Reshaping an antibody Fv against a heavy-metal-associated domain

The starting design is an antibody Fv that sits across strands, loops and a helix of its target, a heavy-metal-associated domain-containing protein from Eubacteriales.

Starting design: VH: QVQLLESGAELARPGASVKLSCKASGYTFTTFQIQWVRQRPGQGLEWIGAILPLFLRKRYSQKFKGKATLTADTSSSTASMQLSSLASEDSAVYYCARLVSEDGYWGQGTSVTVSS VL: DIQMTQSPSSLSASLGGKVTITCKANQDERTVVAWYQHKPGKGPRLLIYYNYIRVSGISSRFSGSGSGRDYSFSISNLEPEDAATYYCLQIGSTDLTFGGGTKLEIK

Target, possibly one domain of the full protein: MPKESAYFDVSNLTDKHDLKKIKKELDTFPGVNSVSVNPARHSVAVDFDSSGVSQTQLCSRLEKLGYQVTASRLEEHVM

Predicted starting complex, target first:
């Protein structure tokens, strides 16, 4: 299964409420394996199966929730 | 080293349009948001909008919707802003920047002068 | 849009002194603030982001604090090069907003 990690810098990430909201919303995608939210580092990392969700969809959901994504990158995992 | 190199000064008449460019180097252009800011003479800084080149996602301040149009060309690592329907109040220095990062990078500014 | 009211608009202070600049948001929404220094002929310089985190290499003489609607920025032990205009920038919503600026003169 194609496994990937997406990383997002999110300028308006501030606290635990953001953590809960983001994890809840991103976990609704069928391909998402885990969501890590770090308010102190202003980052979101998502491990996912690219057959069920894309980096673009994850970014769009964050923006729809009112989060400003200022940077994003992708890591593909082979094996 | 990260650099944002802006295009040269513009002189325009009222009602015209200009296109300002911002060439990025020293980093992966597509992964970081580019933001645009202006400063009118004797005034403070105003945020215009932002573009994330990876997704071509654009955001605009309400004040600048219909005035500014943001684009990005990944093949040349260049972000651009078109200003339309220019009026004297659009005379300003316009900056491109990476505003919300630990390092904060700014272009040198492009002067736009609108005169009749 | 969140509006930021920055105070004062200008101030004058002595070498070695301390100044405090404030920004107040007009809404209860979560506000995240950055602070910029801007000198004529140069691009703005980021000093503080995420309310109180100093950028690497920025002197500990610069500090930020605040929560809710009220945010403060202070410079201690003022030096001649601190003469500049300072701006808060609200980054807690999808649209960014600068405060009106504070011109600091060192006398």
């Amino acid at each position: 299964m194609p496994k990937e990690s997406a990383y997002f810098d999110v300028s308006n990430l501030t606290d635990k409420h953001d953590l809960k909201k983001i994890k809840k919303e991103l976990d609704t995608f069928p391909g998402v394996n885990s969501v890590s939210v770090n308010p102190a580092r202003h980052s979101v990392a998502v491990d996912f199966d690219s057959s069920g969700v894309s980096q673009t969809q994850l970014c769009s959901r964050l923006e729809k929730l009112g989060y400003q994504v200022t940077a994003s990158r992708l890591e593909e995992h082979v094996m | 080293q990260v650099q944002l190199l802006e295009s040269g000064a513009e002189l325009a008449r009222p009602g015209a349009s200009v296109k300002l460019s911002c060439k990025a180097s020293g980093y992966t252009f597509t992964t970081f948001q580019i933001q645009w800011v202006r400063q009118r003479p004797g005034q403070g800084l105003e945020w215009i909008g932002a573009i994330l080149p990876l997704f071509l996602r654009k955001r605009y301040s309400q004040k600048f919707k219909g005035k500014a149009t943001l684009t990005a060309d990944t093949s040349s690592s260049t972000a651009s802003m078109q200003l339309s329907s220019l009026a004297s109040e659009d005379s300003a220095v316009y900056y491109c920047a990476r505003l919300v990062s630990e390092d904060g990078y700014w272009g040198q500014g492009t002067s736009v002068t609108v005169s009749s | 849009d969140i509006q930021m009211t920055q105070s004062p608009s200008s101030l004058s202070a002595s070498l070695g002194g301390k100044v405090t600049i404030t920004c107040k948001a007009n809404q209860d929404e979560r506000t995240v603030v950055a602070w910029y220094q801007h000198k004529p002929g140069k691009g703005p310089r980021l000093l503080i982001y995420y309310n109180y985190i100093r950028v690497s290499g920025i002197s500990s003489r610069f500090s930020g604090s605040g929560s809710g609607r009220d945010y403060s920025f202070s410079i201690s032990n003022l030096e001649p090069e601190d003469a500049a205009t300072y701006y808060c920038l609200q980054i807690g919503s999808t649209d960014l907003t600068f405060g009106g600026g504070t011109k600091l003169e060192i006398k």

Numbering is sequential along each chain. Binder residues carry VH or VL, and unprefixed residues are the target's. All structures and outcomes are computed, so read every effect on binding as a prediction rather than a measurement.

VH Thr31 and VH Gln33 form backbone-to-backbone hydrogen bonds with Ser72 and Thr70 on a target strand. On the helix, VH Phe55 lies against Gln55, Thr56 and Cys59, while VH Arg57 forms a salt bridge with Glu63. VL Tyr50 meets Ser11 and His42.

Round 1. Problem: Does tyrosine in place of VL Gly92 give better affinity than the starting design has? Solution: No, predicted affinity is about equal. This CDR-L3 position keeps its backbone hydrogen bond to Asn12 and now rests against that residue, but VH Gln33 loses its bond to Gln68. The starting design remains our reference, the best so far, on which each swap is made.

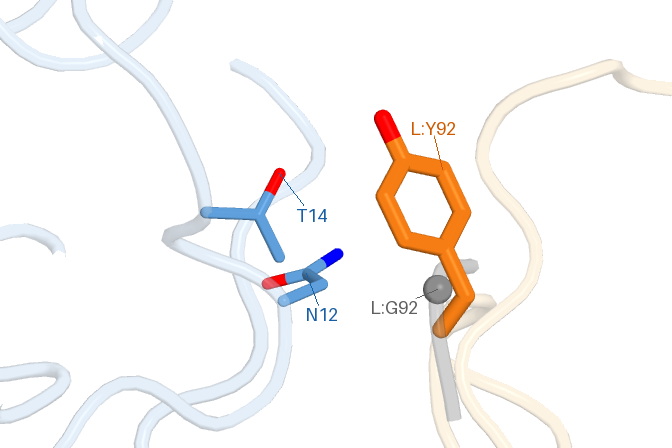
Tyrosine (orange, new) in place of VL Gly92 (gray, old), with target Asn12 and Thr14 (blue). Throughout, dashed lines are the polar contacts of just the one model drawn; the text goes by what most predictions agree on, which may be fewer bonds.

Round 2. Problem: Does asparagine in place of VH Thr31 strengthen or weaken the complex? Solution: It strengthens the modelled complex. This CDR-H1 residue retains its backbone bond to Ser72 and now also nestles against Ser72 and Arg73. The longer polar side chain may reach along the strand more easily. The swap is carried forward.

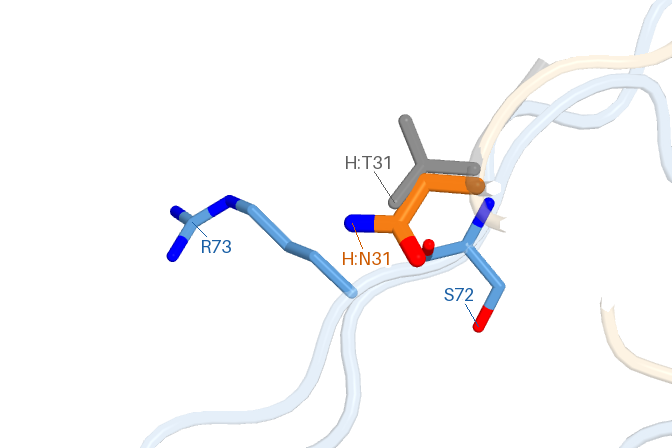
Asparagine in place of VH Thr31, with target Ser72 and Arg73.

Round 3. Problem: How do histidine in place of VH Phe32 and arginine in place of VH Gln33 affect recognition? Solution: Predicted recognition suffers. In CDR-H1, histidine preserves the Ala71 contact, while arginine trades the Gln68 hydrogen bond for one to the Val69 backbone and a salt bridge with Glu63. VL Arg30 loses its bond to the Asn12 backbone. We cannot blame either swap alone, and neither is kept.

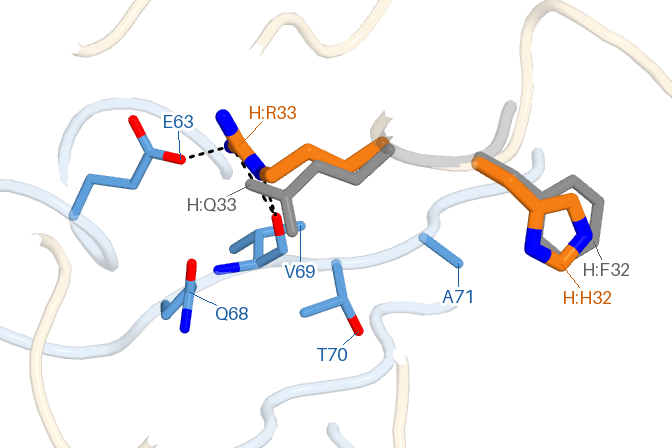
Histidine in place of VH Phe32 and arginine in place of VH Gln33, with target Glu63 and Gln68 through Ala71.

Round 4. Problem: What is the verdict on phenylalanine in place of VH Leu52? Solution: Beneficial, by prediction. Leucine in CDR-H2 only grazes Val69 and Thr70, whereas phenylalanine lies along Val69 through Ser72. Its flat ring seems to have the size and shape for this strand, although hydrogen bonds also shift elsewhere. This becomes the reference.

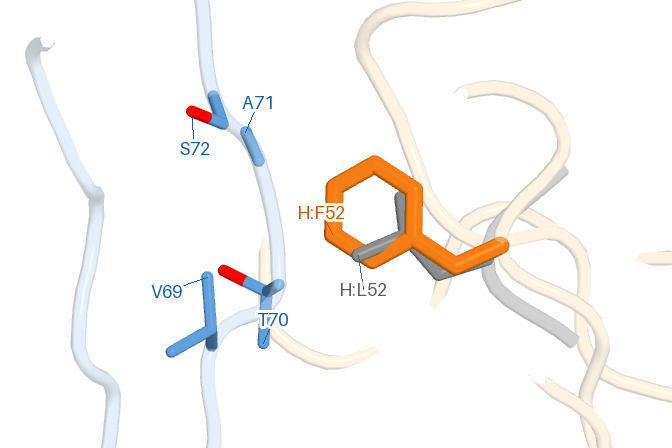
Phenylalanine in place of VH Leu52, with target Val69 through Ser72.

Round 5. Problem: Does phenylalanine in place of VL Gly92 give better affinity than the reference has? Solution: No, computed affinity is about equal. The backbone bond to Asn12 persists, the ring meets Asn12 and Thr14, and VL Arg30 gains a salt bridge with Asp15. Extra contact, then, need not bring a benefit. Glycine stays.

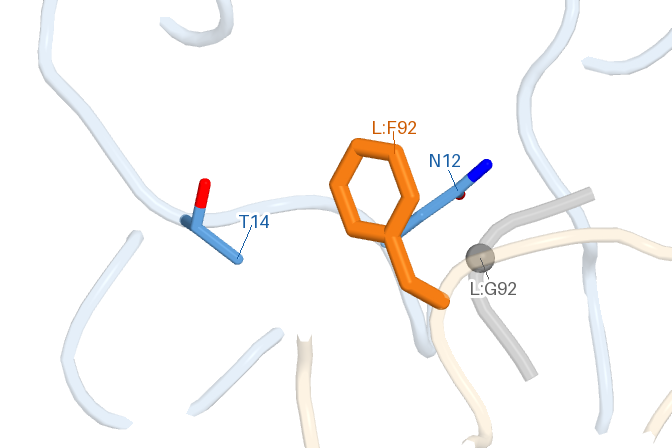
Phenylalanine in place of VL Gly92, with target Asn12 and Thr14.

Round 6. Problem: Does leucine in place of VL Thr94 strengthen or weaken the complex? Solution: It is predicted to strengthen it. Threonine in CDR-L3 only brushes Tyr67 and Gln68. Leucine settles against Gln68 and makes a backbone hydrogen bond to it, while VH Gln33 regains its own Gln68 bond. The larger nonpolar side chain may seat this target loop better. Leucine joins the reference.

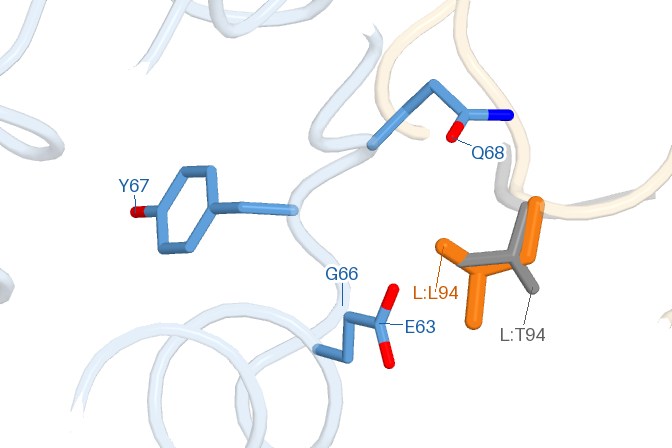
Leucine in place of VL Thr94, with target Glu63, Gly66, Tyr67 and Gln68.

Round 7. Problem: Can you help me understand what asparagine in place of VH Val100 does to recognition? Solution: Modelled recognition improves. Valine in CDR-H3 leans on Thr70, whereas asparagine hydrogen-bonds to Asp9 and Thr70. VH Ser101 and VL Tyr50 also gain contacts with Ser11. This polar patch may be a poor home for a branched, greasy side chain. The swap is kept.

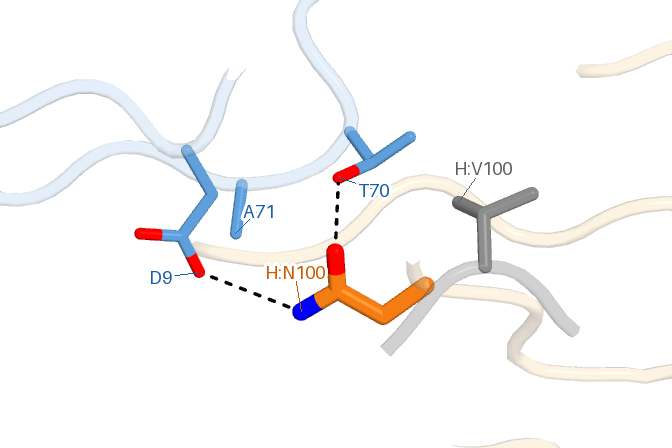
Asparagine in place of VH Val100, with target Asp9, Thr70 and Ala71.

Round 8. Problem: Your verdict on threonine in place of VH Phe55? Solution: Detrimental, as computed. The CDR-H2 ring spans Gln55, Thr56, Cys59 and Ser72, but threonine reaches only Cys59. VH Phe52 also gains Cys59 while losing Thr70 and Ser72. A small side chain apparently cannot bridge helix and strand. The reference stands.

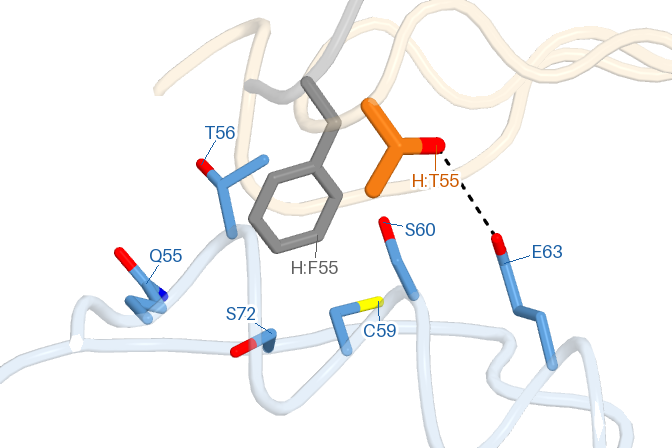
Threonine in place of VH Phe55, with target Gln55, Thr56, Cys59 and Ser72.

Round 9. Problem: Do isoleucine in place of VL Val32 and glutamine in place of VL Gly92 give better affinity? Solution: Yes, predicted affinity is better. The longer isoleucine in CDR-L1 adds Thr14 to valine's contact with Asn12, while glutamine maintains the backbone bond to Asn12. Elsewhere, VL Arg30 bonds to Thr14 and VH Arg57 to the Val69 backbone. The credit belongs to the pair, and both go forward.

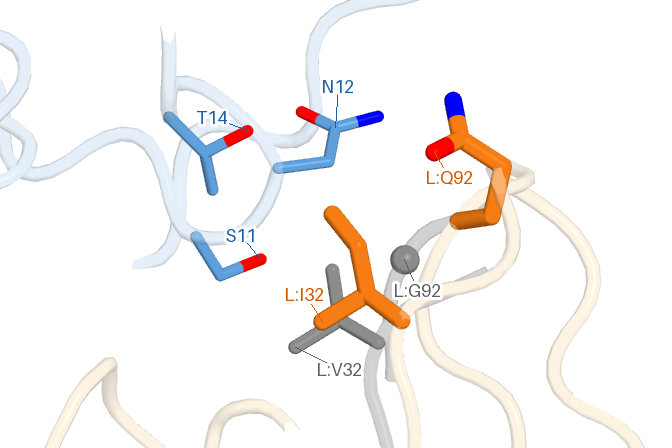
Isoleucine in place of VL Val32 and glutamine in place of VL Gly92, with target Ser11, Asn12 and Thr14.

Round 10. Problem: Does alanine in place of VH Asn100 strengthen or weaken the complex? Solution: It is predicted to do neither. The hydrogen bonds to Asp9 and Thr70 vanish, and alanine only skims the target. The gain in round 7 may therefore owe more to removing valine than to making those bonds. Asparagine stays.

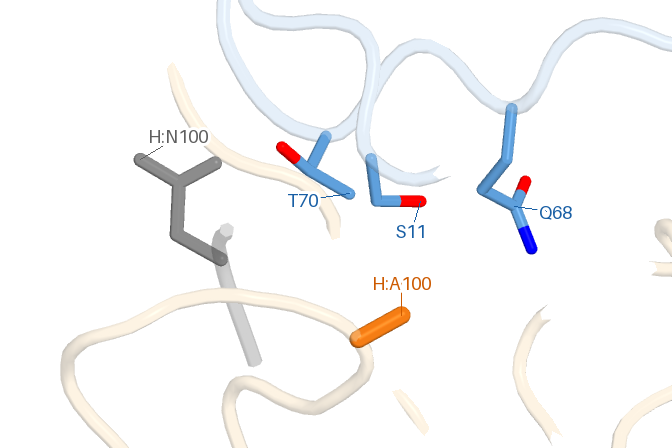
Alanine in place of VH Asn100, the old binder overlaid on the new pose, with target Ser11, Gln68 and Thr70.

Round 11. Problem: What does glycine in place of VH Ser101 do to recognition? Solution: Computed recognition looks essentially the same. Serine in CDR-H3 rests against His42, whereas glycine makes only glancing contact with Ser11. The serine side chain probably contributes little. The reference is unchanged.

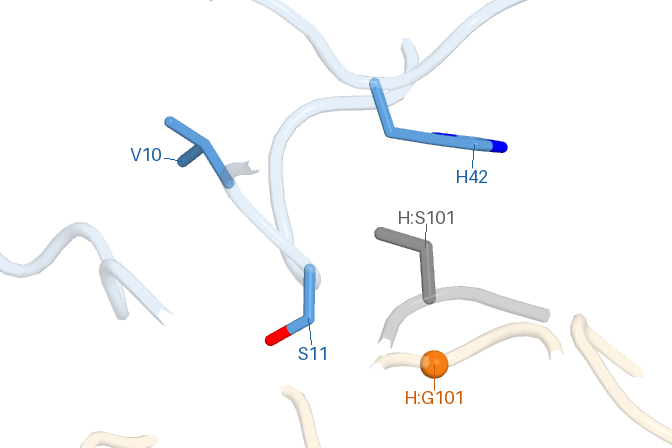
Glycine in place of VH Ser101, with target Val10, Ser11 and His42.

Round 12. Problem: What is the verdict on tyrosine in place of VH Phe32 together with asparagine in place of VH Phe52? Solution: Severely detrimental, by prediction. Tyrosine holds the Ala71 contact, but asparagine gives up Val69 through Ser72 and scarcely reaches Cys59. Losing the ring is a plausible cause, although this round cannot separate the swaps. Both are dropped.

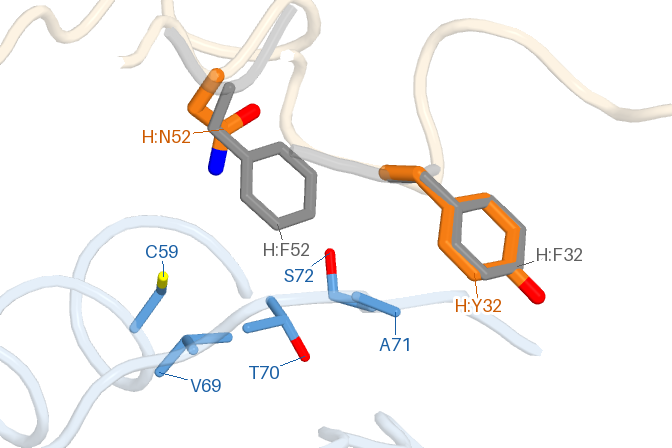
Tyrosine in place of VH Phe32 and asparagine in place of VH Phe52, with target Cys59 and Val69 through Ser72.

Round 13. Problem: Does threonine in place of VL Gln92 give better affinity than the reference has? Solution: No, expected affinity is about equal. The backbone bond to Asn12 survives, as it does with glycine, tyrosine and phenylalanine, which suggests that this position works through its main chain. Glutamine remains.

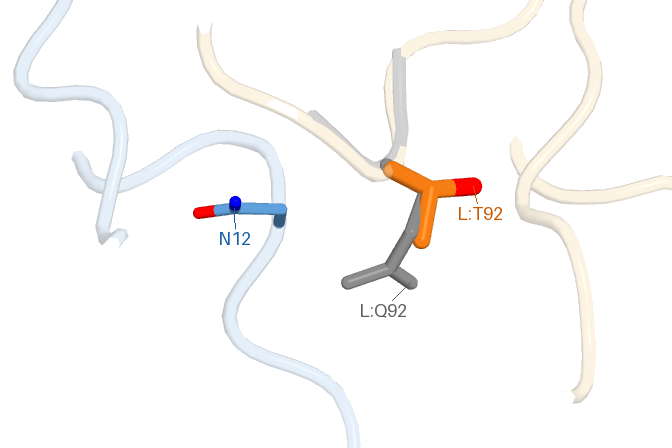
Threonine in place of VL Gln92, with target Asn12.

Round 14. Problem: Does valine in place of VH Phe52 strengthen or weaken the complex? Solution: It greatly weakens the modelled complex. Where the ring covers Val69 through Ser72, valine finds no lasting contact. VH Phe55 also loses Ser72, and VH Arg57 its bond to Val69. Nonpolar character without reach seems insufficient, and phenylalanine stays.

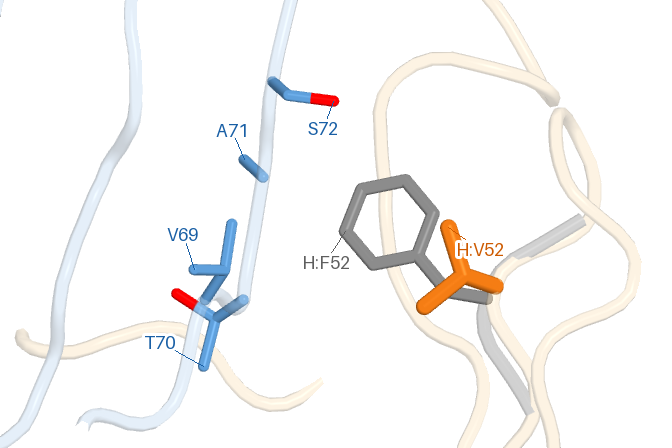
Valine in place of VH Phe52, with target Val69 through Ser72.

Round 15. Problem: How might valine in place of VL Ile91 affect recognition? Solution: Predicted recognition is essentially unchanged. Either side chain in CDR-L3 sits at the fringe of Ser11 and Asn12, so trimming a carbon presumably removes little that matters. The reference keeps isoleucine.

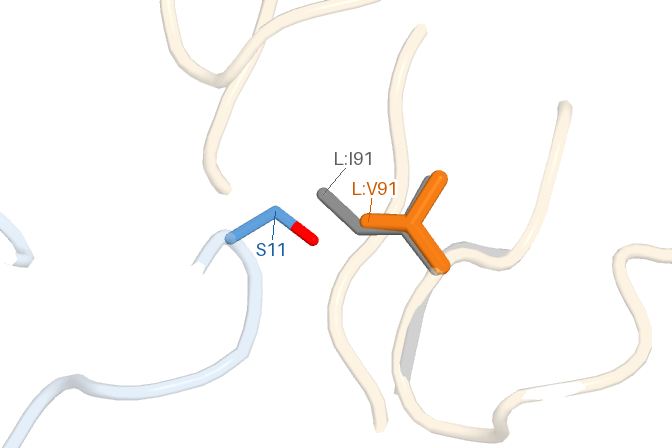
Valine in place of VL Ile91, with target Ser11.

Round 16. Problem: Your verdict on tryptophan in place of VH Phe52? Solution: Severely detrimental, as modelled. Tryptophan covers the same Val69 through Ser72, so its own contacts do not explain the loss. Nearby, however, VH Gln33 no longer rests on Thr70, VH Phe55 leaves Ser72, and VH Arg57 exchanges its Val69 bond for one to Ser60. The larger ring may crowd its neighbours. The swap is discarded.

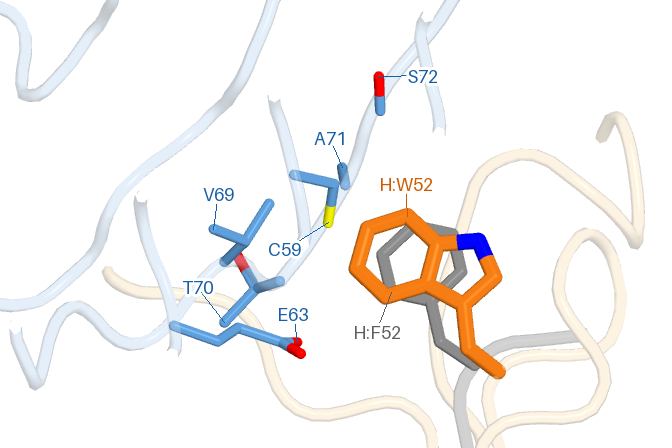
Tryptophan in place of VH Phe52, with target Cys59, Glu63 and Val69 through Ser72.

Round 17. Problem: Does proline in place of VL Ser93 give better affinity than the reference has? Solution: No, predicted affinity is poorer. Serine hardly meets Gln68, while proline presses against Gly66. The backbone bond of VL Gln92 moves from Asn12 to Gln68, and VL Leu94 loses Gly66 and Tyr67. Proline's rigid backbone may bend CDR-L3 unfavorably. Serine stays.

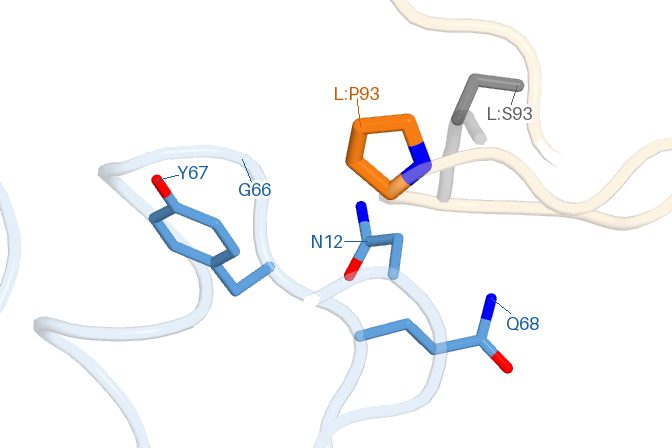
Proline in place of VL Ser93, with target Asn12, Gly66, Tyr67 and Gln68.

The best design overall is the reference from round 9, carrying VH Asn31, VH Phe52, VH Asn100, VL Ile32, VL Gln92 and VL Leu94. It is predicted to bind far better than the start, and its interface is modelled with confidence.

Final design: VH: QVQLLESGAELARPGASVKLSCKASGYTFTNFQIQWVRQRPGQGLEWIGAIFPLFLRKRYSQKFKGKATLTADTSSSTASMQLSSLASEDSAVYYCARLNSEDGYWGQGTSVTVSS VL: DIQMTQSPSSLSASLGGKVTITCKANQDERTIVAWYQHKPGKGPRLLIYYNYIRVSGISSRFSGSGSGRDYSFSISNLEPEDAATYYCLQIQSLDLTFGGGTKLEIK

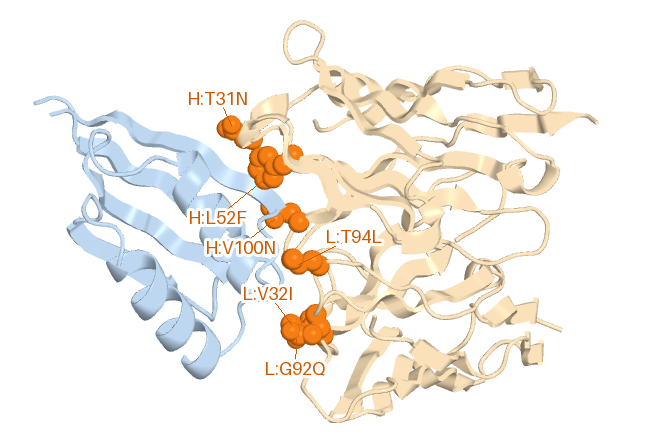
The whole final complex, with the target pale blue, the binder pale orange and side chains that differ from the start as orange spheres.

So what does this target want from a binder? Along the strand around Thr70 and Ser72, the predictions favor backbone pairing with CDR-H1, asparagine at VH 31 and, above all, phenylalanine at VH 52. Leucine does less well there, and valine and tryptophan far less well. Against the helix they favor the ring of VH Phe55 over a small polar side chain, with VH Arg57 beside Glu63.

At the target's loops, they favor leucine at VL 94 against Gly66 through Gln68, and VL Ile32 with VL Gln92, a gain seen as a pair, near Asn12 and Thr14. VL 92 accepts varied side chains while its backbone bond holds, VH 100 takes asparagine or alanine, and VH 101 and VL 91 tolerate trimming.

The predictions argue against valine at VH 100, proline at VL 93, histidine and arginine together at VH 32 and VH 33, and tyrosine at VH 32 combined with asparagine at VH 52. They favor side chains that fit the surface while leaving their neighbours well seated.